Mutations in an antibody Fv against a YCII-related domain-containing protein from Rhodobacterales

Target: MTHWTVTFQDAPDMARVRADRARRDAHIAFVRAHPELQIGGALAMRPEQDFPGAIWNVEAASRDAVERLILRDPYYVASLRRYQITKWGRLPVTDAPVA

Starting Fv, numbered sequentially along each chain: VH: QVQLVQSGAEVKKPGSSVKVSCKASGGSISNSIIGWVRQAPGQGLEWVGSVIPIFGFANYARKFQGRVTITADKSSNIAYMELTSLRFEDTAVYYCARNELIFVSPDELKYLGALDVWGQGTTVTVSS VL: QSALTQPPSASGSPGQSVTISCTGTYNDGGKLKYVSWYQQHAGKVPKLMIFEVSKRPSGVPDRFSGSKSGNTASLTVSGLQAEDEADYYCSSEVGDFVALVFGGGTKLTVL

Here is the predicted structure of the unmutated complex.
């Protein structure tokens, strides 16, 4: 399993999608069904950010698995929501200490 | 060679709040996950939470959820930890520490996975 | 859910080797993956000695070594010196992203 971060870039009309009660209920159920998905976290984010789910942290085997979660989320609307998927890896380390 | 310098000691009353700062020099906090670790007198190290300044994302230990906020200001190169509703057991030295990270491409980053640079610590004393 | 258990103390004479254990306990069948070790002298800030189980940062002497078998990591200090007297903490990433846990610490005494 690999760690991935998803950042979302939403058009202004996405606020209506996030505020729609039926979609919100479906989104909450979707998040609960996917323990590999952590949305948000504590608000270390900029104060102007007015909606949860702007950042996802995902444990998944591949980029395709992450992308499938994004596309299956009831909040996803292709014309309104763009995304970037960032893979996490370990820093390489020099084996010999510098004298 | 990144250095982390923290704000000075605080004496607070129960129920109040404290905000500790952690200023980086010799490097940008955008190349870091900034962790906060506390140590009560005579006790061990305890993770409080971390922030990833480049994403603006933070995560907290469960026992602090709802009372702690960890933020970063990339332009000033300062991270902050604010702890509210202070209790006597919150008396501790609070450290900030760096876990190094680098973007190797727009869609891939690498990180150290450990805390390699530590601030000097900030003593917070909660007393009536 | 994750906990790291260390012995509260360890001791050795100068020139000997001492090994400090760090055992992970997981309610959900999780496994200890990556472990870091920190040294803390009395009144000082912690210093990273070992990361990724066995890797040393630049400037850490090679008499400090790390290993792991199953859910137990070990820090070995060979050629023990008086300045090695300190508290030693293991740490591991837990299931939550960027979340850490520390062991309770081991006080190493040089006799």
């Amino acid at each position: 399993m690999t760690h991935w971060t998803v950042t979302f870039q939403d058009a202004p009309d996405m606020a209506r999608v996030r505020a729609d009660r039926a979609r919100r209920d479906a989104h909450i159920a979707f998040v609960r069904a996917h323990p590999e998905l952590q949305i948000g976290g504590a608000l270390a984010m900029r104060p102007e950010q007015d909606f949860p789910g702007a950042i996802w942290n995902v444990e998944a085997a591949s980029r395709d698995a992450v992308e499938r979660l994004i596309l299956r989320d009831p909040y996803y609307v292709a014309s309104l929501r763009r995304y970037q998927i960032t893979k996490w890896g370990r820093l390489p380390v020099t084996d010999a200490p510098v004298a | 060679q990144v250095q982390l310098v923290q704000s000075g000691a605080e004496v607070k009353k129960p129920g109040s709040s404290v905000k500790v700062s952690c200023k980086a020099s010799g490097g940008s906090i955008s190349n870091s996950i900034i962790g906060w670790v506390r140590q009560a007198p005579g006790q061990g190290l305890e993770w409080v939470g971390s922030v990833i300044p480049i994403f603006g994302f933070a995560n907290y230990a469960r026992k602090f959820q709802g009372r702690v906020t960890i933020t970063a200001d990339k332009s000033s190169n300062i991270a902050y930890m604010e702890l509210t509703s202070l209790r006597f057991e919150d008396t501790a030295v609070y450290y900030c520490a760096r876990n190094e990270l680098i973007f190797v491409s727009p869609d891939e980053l690498k990180y150290l996975g450990a805390l390699d640079v530590w601030g000097q610590g900030t003593t917070v004393t909660v007393s009536s | 859910q994750s906990a790291l258990t260390q012995p509260p103390s360890a001791s050795g004479s100068p020139g000997q080797s001492v090994t400090i254990s760090c055992t992970g306990t997981y309610n959900d069948g999780g496994k200890l993956k990556y472990v870091s070790w920190y040294q803390q002298h009395a009144g000082k800030v912690p210093k990273l000695m070992i990361f990724e189980v066995s890797k040393r940062p630049s400037g850490v002497p090679d008499r400090f070594s790390g290993s792991k078998s199953g859910n137990t990591a070990s820090l070995t200090v060979s050629g023990l010196q008086a300045e090695d007297e300190a508290d030693y903490y293991c740490s591991s990433e837990v299931g939550d992203f960027v979340a850490l846990v520390f062991g309770g610490g081991t006080k190493l005494t040089v006799l």

All structures and binding outcomes described here were computed, not measured.

1. Carrying heavy-chain I33R+F57M+F103W, the modelled complex appeared far less stable than the starting design. The original side chains had packed against the target's Trp88, Gly40/Ile55 and Thr86, respectively. Exchanging them may have disturbed this nonpolar fit, but the variant could not be placed reliably.

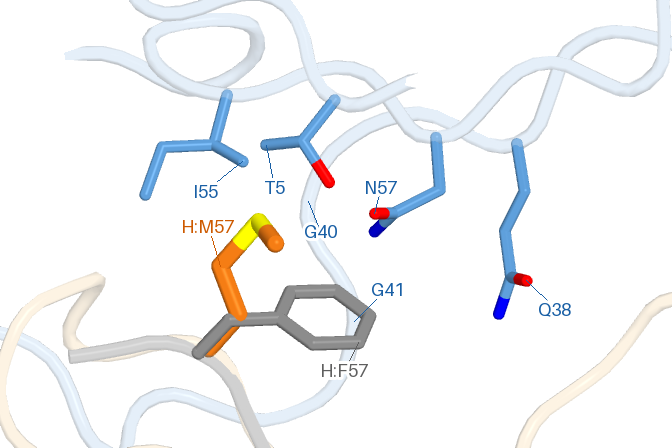
Heavy-chain F57M (old side chain gray, new orange) overlaid near target Gly40, Ile55 and Asn57 (blue). Each close-up shows one of several predicted models, with close polar atoms joined by dashes; the description keeps to bonds found in a majority of the models.

2. The predicted effect of heavy-chain F55S+G56L+L101F+L112S was improved engagement, and this became the working design. The binder shifted. Ser55 traded packing on target Thr5, Thr7, Thr86 and Trp88 for hydrogen bonds to Asn57, while Leu56 met Gly40 and Phe101 reached Trp88. At heavy-chain 112, packing on target Leu91 gave way to a backbone hydrogen bond to Arg90. Better-matched polar groups may have helped, though no mutation was tested alone.

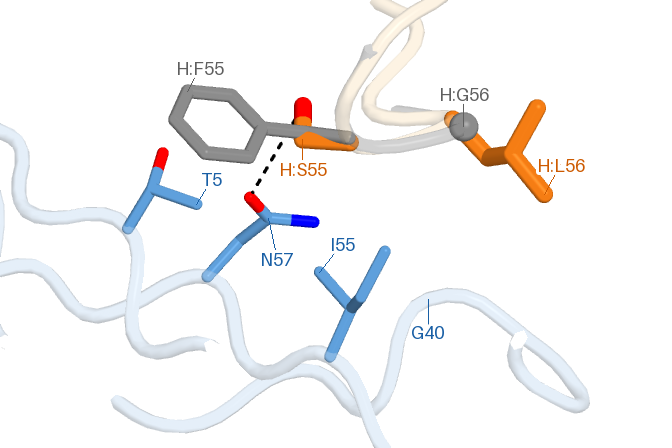
Heavy-chain F55S+G56L near target Thr5, Gly40, Ile55 and Asn57.

3. With heavy-chain Y111F+S112T and light-chain E93D, engagement was expected to be greatly impaired. Phe111 lost its packing on target Trp88, and its backbone bonded to Leu91 in place of Arg90. Thr112 also lost the hydrogen bond to Arg90, although light-chain Asp93 kept that arginine's salt bridge. The heavy-chain CDR3 loop seemed sensitive to small changes.

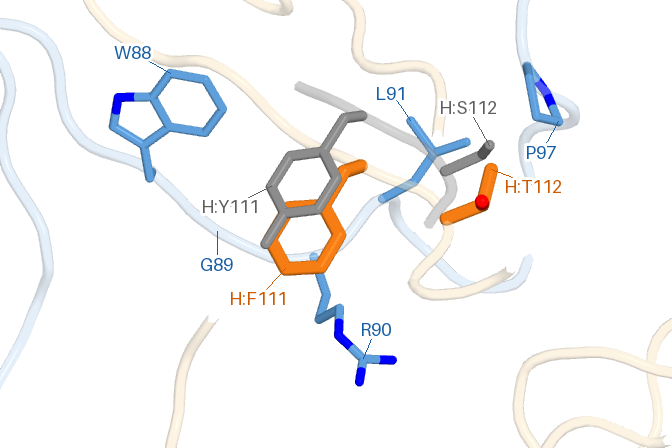
Heavy-chain Y111F+S112T beside target Trp88, Gly89, Arg90 and Leu91.

4. Heavy-chain I52L with light-chain S54N+R56K+F97V gave a much looser predicted partner. Heavy-chain Leu52 still touched target Trp88, and light-chain Val97 still touched His3 and Trp88, while light-chain 54 and 56 stayed peripheral. However, the binder moved and heavy-chain Ser55 lost its backbone bond to target Asn57. Valine may have covered the target's rings less fully than phenylalanine.

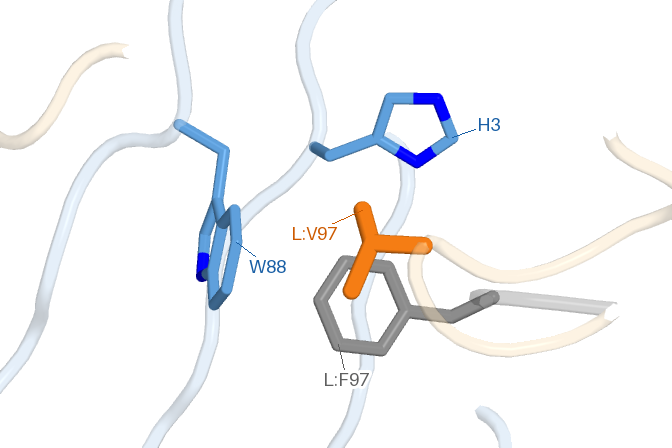
Light-chain F97V beside target His3 and Trp88.

5. In predicted binding, the heavy-chain N31R+K110S+Y111F+S112G variant was severely impaired, with no dependable placement. Residue 31 had made no lasting contact, but residues 110–112 had lined the target's Trp88–Leu91 segment. Smaller side chains and a flexible glycine plausibly weakened that support.

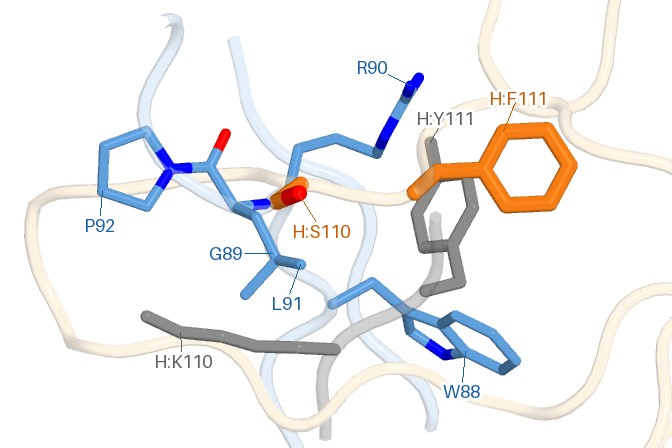
Heavy-chain K110S+Y111F overlaid beside target Trp88, Gly89, Arg90 and Leu91.

6. Carrying heavy-chain P106T+G113L and light-chain R56G+F97L, the modelled complex appeared much less stable, and its geometry was uncertain. Heavy-chain Pro106 had bonded through its backbone to target Gln84, and Gly113 had grazed Arg90. Replacing proline and glycine could have reshaped the loop, while light-chain 97 lost the ring that had met target His3 and Trp88.

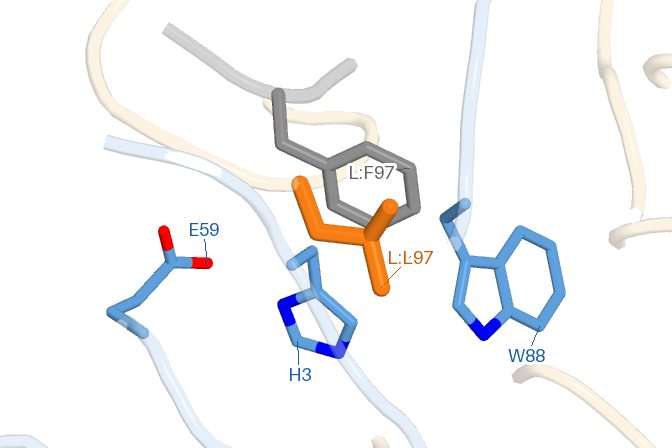
Light-chain F97L near target His3, Glu59 and Trp88.

7. The computed effect of heavy-chain F57Y+K110W and light-chain Y34F+F97Y was sharply reduced engagement, with no trustworthy arrangement. Both replaced phenylalanines had packed on target His3, heavy-chain Lys110 on Gly89–Leu91, and light-chain Tyr34 on Arg90 and Val93. Added hydroxyls or the bulky indole may have fitted poorly.

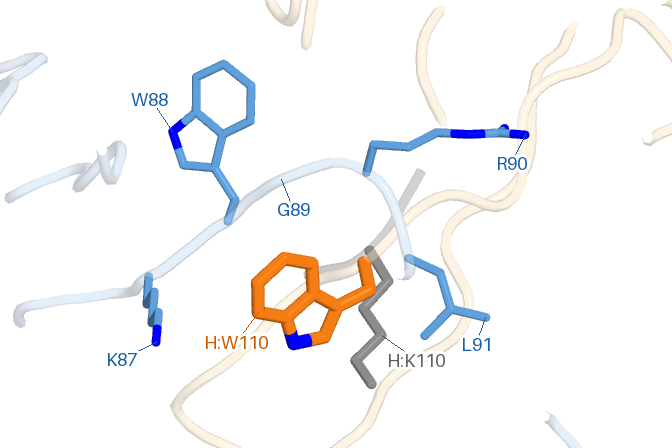
Heavy-chain K110W beside target Gly89, Arg90 and Leu91.

8. With heavy-chain I52Y+K110H and light-chain R56M+F97S, engagement was expected to fall steeply. Heavy-chain Ile52 and light-chain Phe97 had both touched target Trp88, so enlarging one and shrinking the other may have spoiled the fit. Without a credible model, the part played by heavy-chain His110 remained unknown.

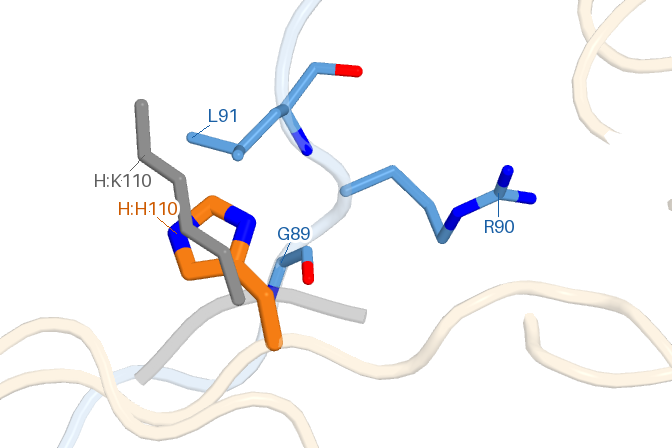
Heavy-chain K110H beside target Gly89, Arg90 and Leu91.

9. Heavy-chain E108G+L109T with light-chain Y34R made a far looser predicted partner that could not be positioned reliably. Heavy-chain Glu108 had rested on target Lys87, while Leu109 had packed on Thr86 and Trp88 and paired its backbone with Lys87 and Gly89. Both lost bulk, and light-chain Arg34 risked repelling target Arg90.

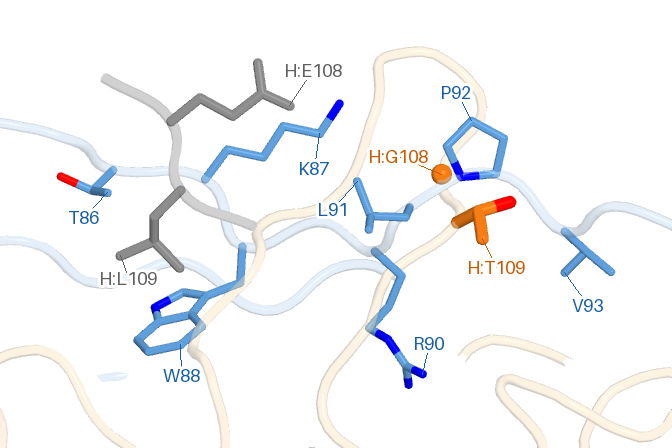
Heavy-chain E108G+L109T overlaid beside target Thr86, Lys87 and Trp88.

10. In predicted binding, the variant with heavy-chain I52E+D107Y and light-chain K33Y+F97T was greatly impaired, and its placement was doubtful. Heavy-chain Asp107 had paired its backbone with target Lys87, whereas light-chain Lys33 had only brushed Val93. The other mutations put polar groups where nonpolar ones had met target Trp88, probably an unfavorable exchange.

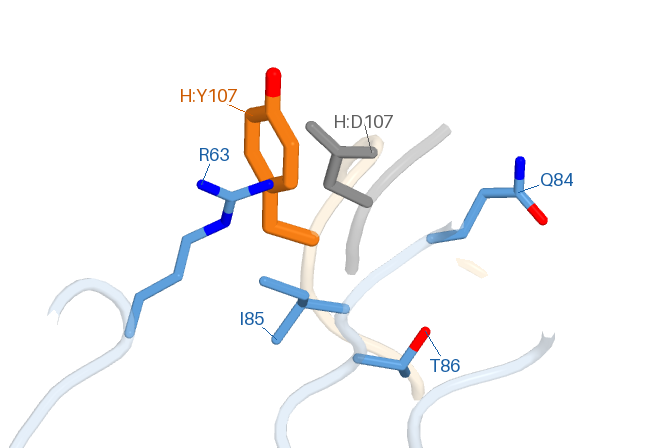
Heavy-chain D107Y near target Arg63, Gln84, Ile85 and Thr86.

11. Carrying heavy-chain I52F+F101T and light-chain K33L, the modelled complex appeared far less stable and had no well-defined arrangement. Both heavy-chain positions had packed on target Trp88. Moving the aromatic bulk from 101 to 52 may have disrupted the fit around its indole.

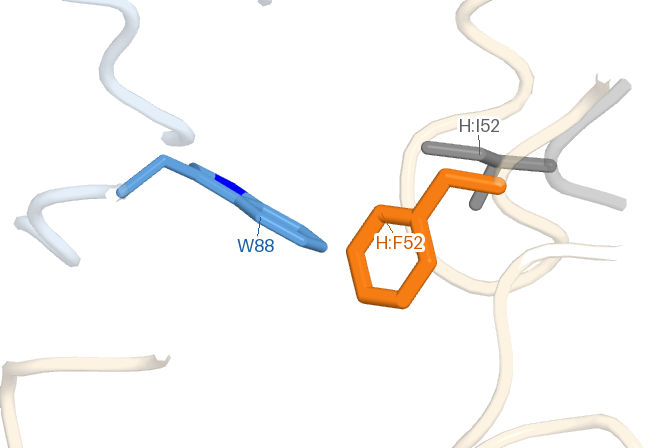
Heavy-chain I52F beside target Trp88.

12. The predicted effect of heavy-chain S105N+K110Y and light-chain V94T was improved engagement, making this the working design. Only Tyr110 contacted the target steadily, lying on Gly89–Leu91 as lysine had. Its ring offered a broad surface without a positive charge near Arg90, a possible but unisolated benefit. New backbone hydrogen bonds linked heavy-chain Pro106 to target Thr86, and light-chain framework Lys68 and Gly70 to Ala96 and Asp95, respectively.

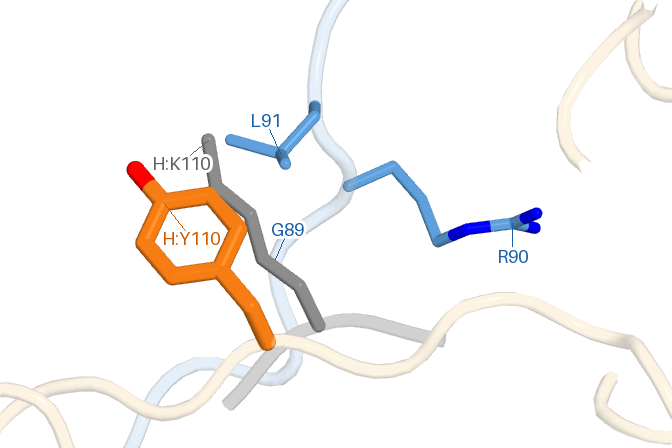
Heavy-chain K110Y beside target Gly89, Arg90 and Leu91.

13. With heavy-chain N99D+I102K and light-chain D96S, engagement was expected to be enhanced, and the mutations entered the working design. None of these positions held a lasting target contact before or after, so the contacts did not explain the gain.

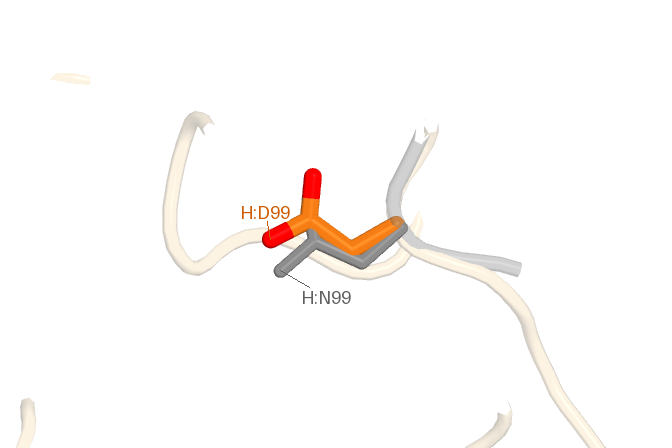
Heavy-chain N99D, with no target residue close enough to be drawn.

14. Heavy-chain S55Y+F101L+P106G produced a much looser predicted partner. Tyr55 packed on target Thr5, Ile55 and Trp88 but gave up the hydrogen bonds to Asn57. Leu101 still met Trp88, while Gly106 lost proline's backbone bonds to Gln84 and Thr86. The binder shifted, and heavy-chain Ile33, Phe57 and Phe103 lost packing contacts, suggesting that the new bulk or flexibility unsettled neighboring loops.

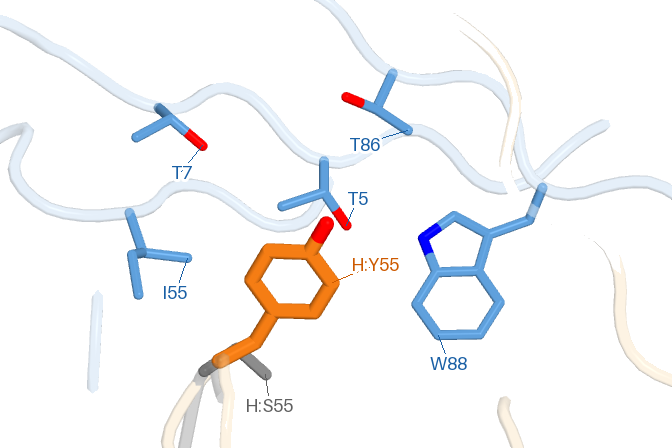
Heavy-chain S55Y near target Thr5, Thr7, Ile55, Thr86 and Trp88.

15. In predicted binding, the heavy-chain S55L+L56S+Y111F variant was impaired. Leu55 replaced the bonds to target Asn57 with packing on Thr5 and Trp88, Ser56 lost a glancing contact with Gly41, and Phe111 kept most of tyrosine's interactions. Heavy-chain Phe57, Phe103 and Asp107 also lost contacts. Again, packing at 55 seemed a poor substitute for hydrogen bonding.

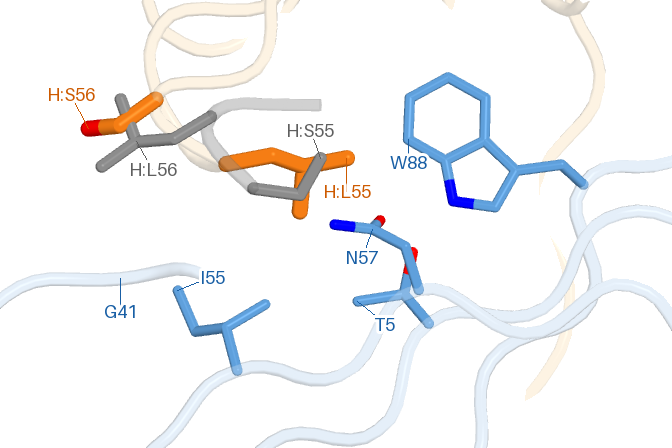
Heavy-chain S55L+L56S near target Thr5, Gly41, Asn57 and Trp88.

16. Carrying heavy-chain Y110M+Y111N and light-chain F97Q, the modelled complex appeared far less stable. Heavy-chain Met110 lost packing on target Arg90, and Asn111 lost packing on Gly89 and Arg90 along with its backbone pairing to Gly89. Light-chain Gln97 left target His3 and reached Arg90. Removing these rings probably stripped away surface that had held the loops in place.

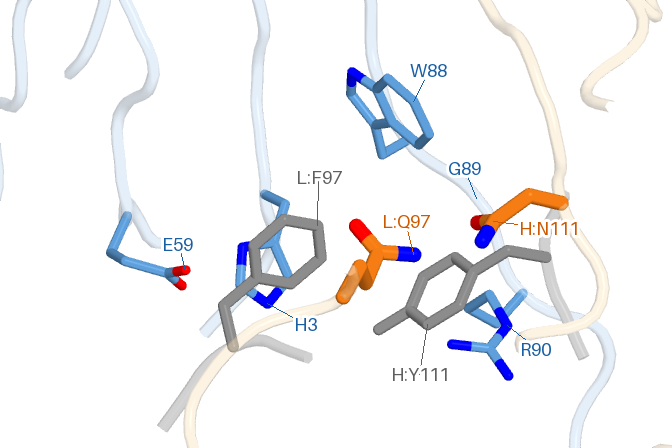
Heavy-chain Y111N and light-chain F97Q near target His3, Trp88, Gly89 and Arg90.

17. The computed effect of heavy-chain F101L+L109I and light-chain Y34S was reduced engagement. Both heavy-chain replacements kept their contacts. Light-chain Ser34 gained a hydrogen bond to target Arg90 but lost tyrosine's packing on Arg90, Leu91 and Val93 and its bond to the Leu91 backbone. The binder shifted, perhaps because serine could not span that surface.

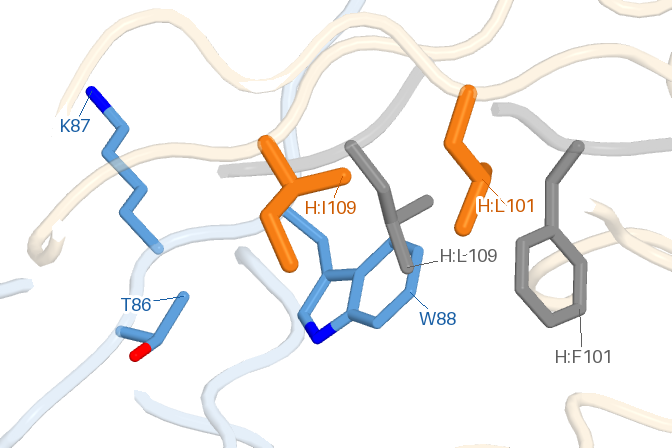
Heavy-chain F101L+L109I beside target Thr86, Lys87 and Trp88.

Design 13, which retained the mutations of designs 2 and 12, was the best overall. It was predicted to bind far better than the starting Fv, with a confidently modelled interface.

Final sequence: VH: QVQLVQSGAEVKKPGSSVKVSCKASGGSISNSIIGWVRQAPGQGLEWVGSVIPISLFANYARKFQGRVTITADKSSNIAYMELTSLRFEDTAVYYCARDEFKFVNPDELYYSGALDVWGQGTTVTVSS VL: QSALTQPPSASGSPGQSVTISCTGTYNDGGKLKYVSWYQQHAGKVPKLMIFEVSKRPSGVPDRFSGSKSGNTASLTVSGLQAEDEADYYCSSETGSFVALVFGGGTKLTVL

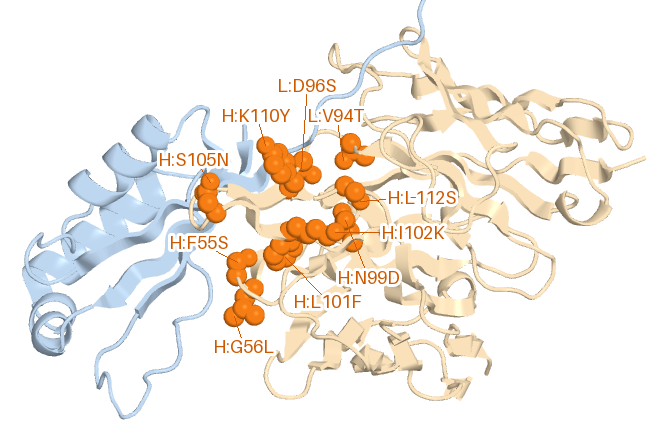
The final complex, with the target pale blue, the binder pale orange and side chains differing from the start as orange spheres.

Because mutations came in groups, preferences at single positions remained inferences. The predictions favored a heavy-chain CDR3 running along target Gln84–Leu91, with Asp107, Leu109 and Tyr111 pairing backbone to backbone with the target's Lys87 and Gly89, and Pro106 and Ser112 bonding at either end. Target Trp88 was best surrounded by nonpolar and aromatic side chains: heavy-chain Ile33, Ile52, Phe101, Leu109 and Tyr111, and light-chain Phe97.

Around target Arg90, the predictions favored tyrosines at heavy-chain 110 and 111 and light-chain 34, with light-chain Glu93 supplying a salt bridge. They also favored a small, polar serine at heavy-chain 55 facing target Asn57. The changes to avoid, all found only in designs predicted to be weaker, were restoring bulk at heavy-chain 55, replacing heavy-chain Ile52, Pro106 or Tyr111, and replacing light-chain Tyr34 or Phe97, even conservatively.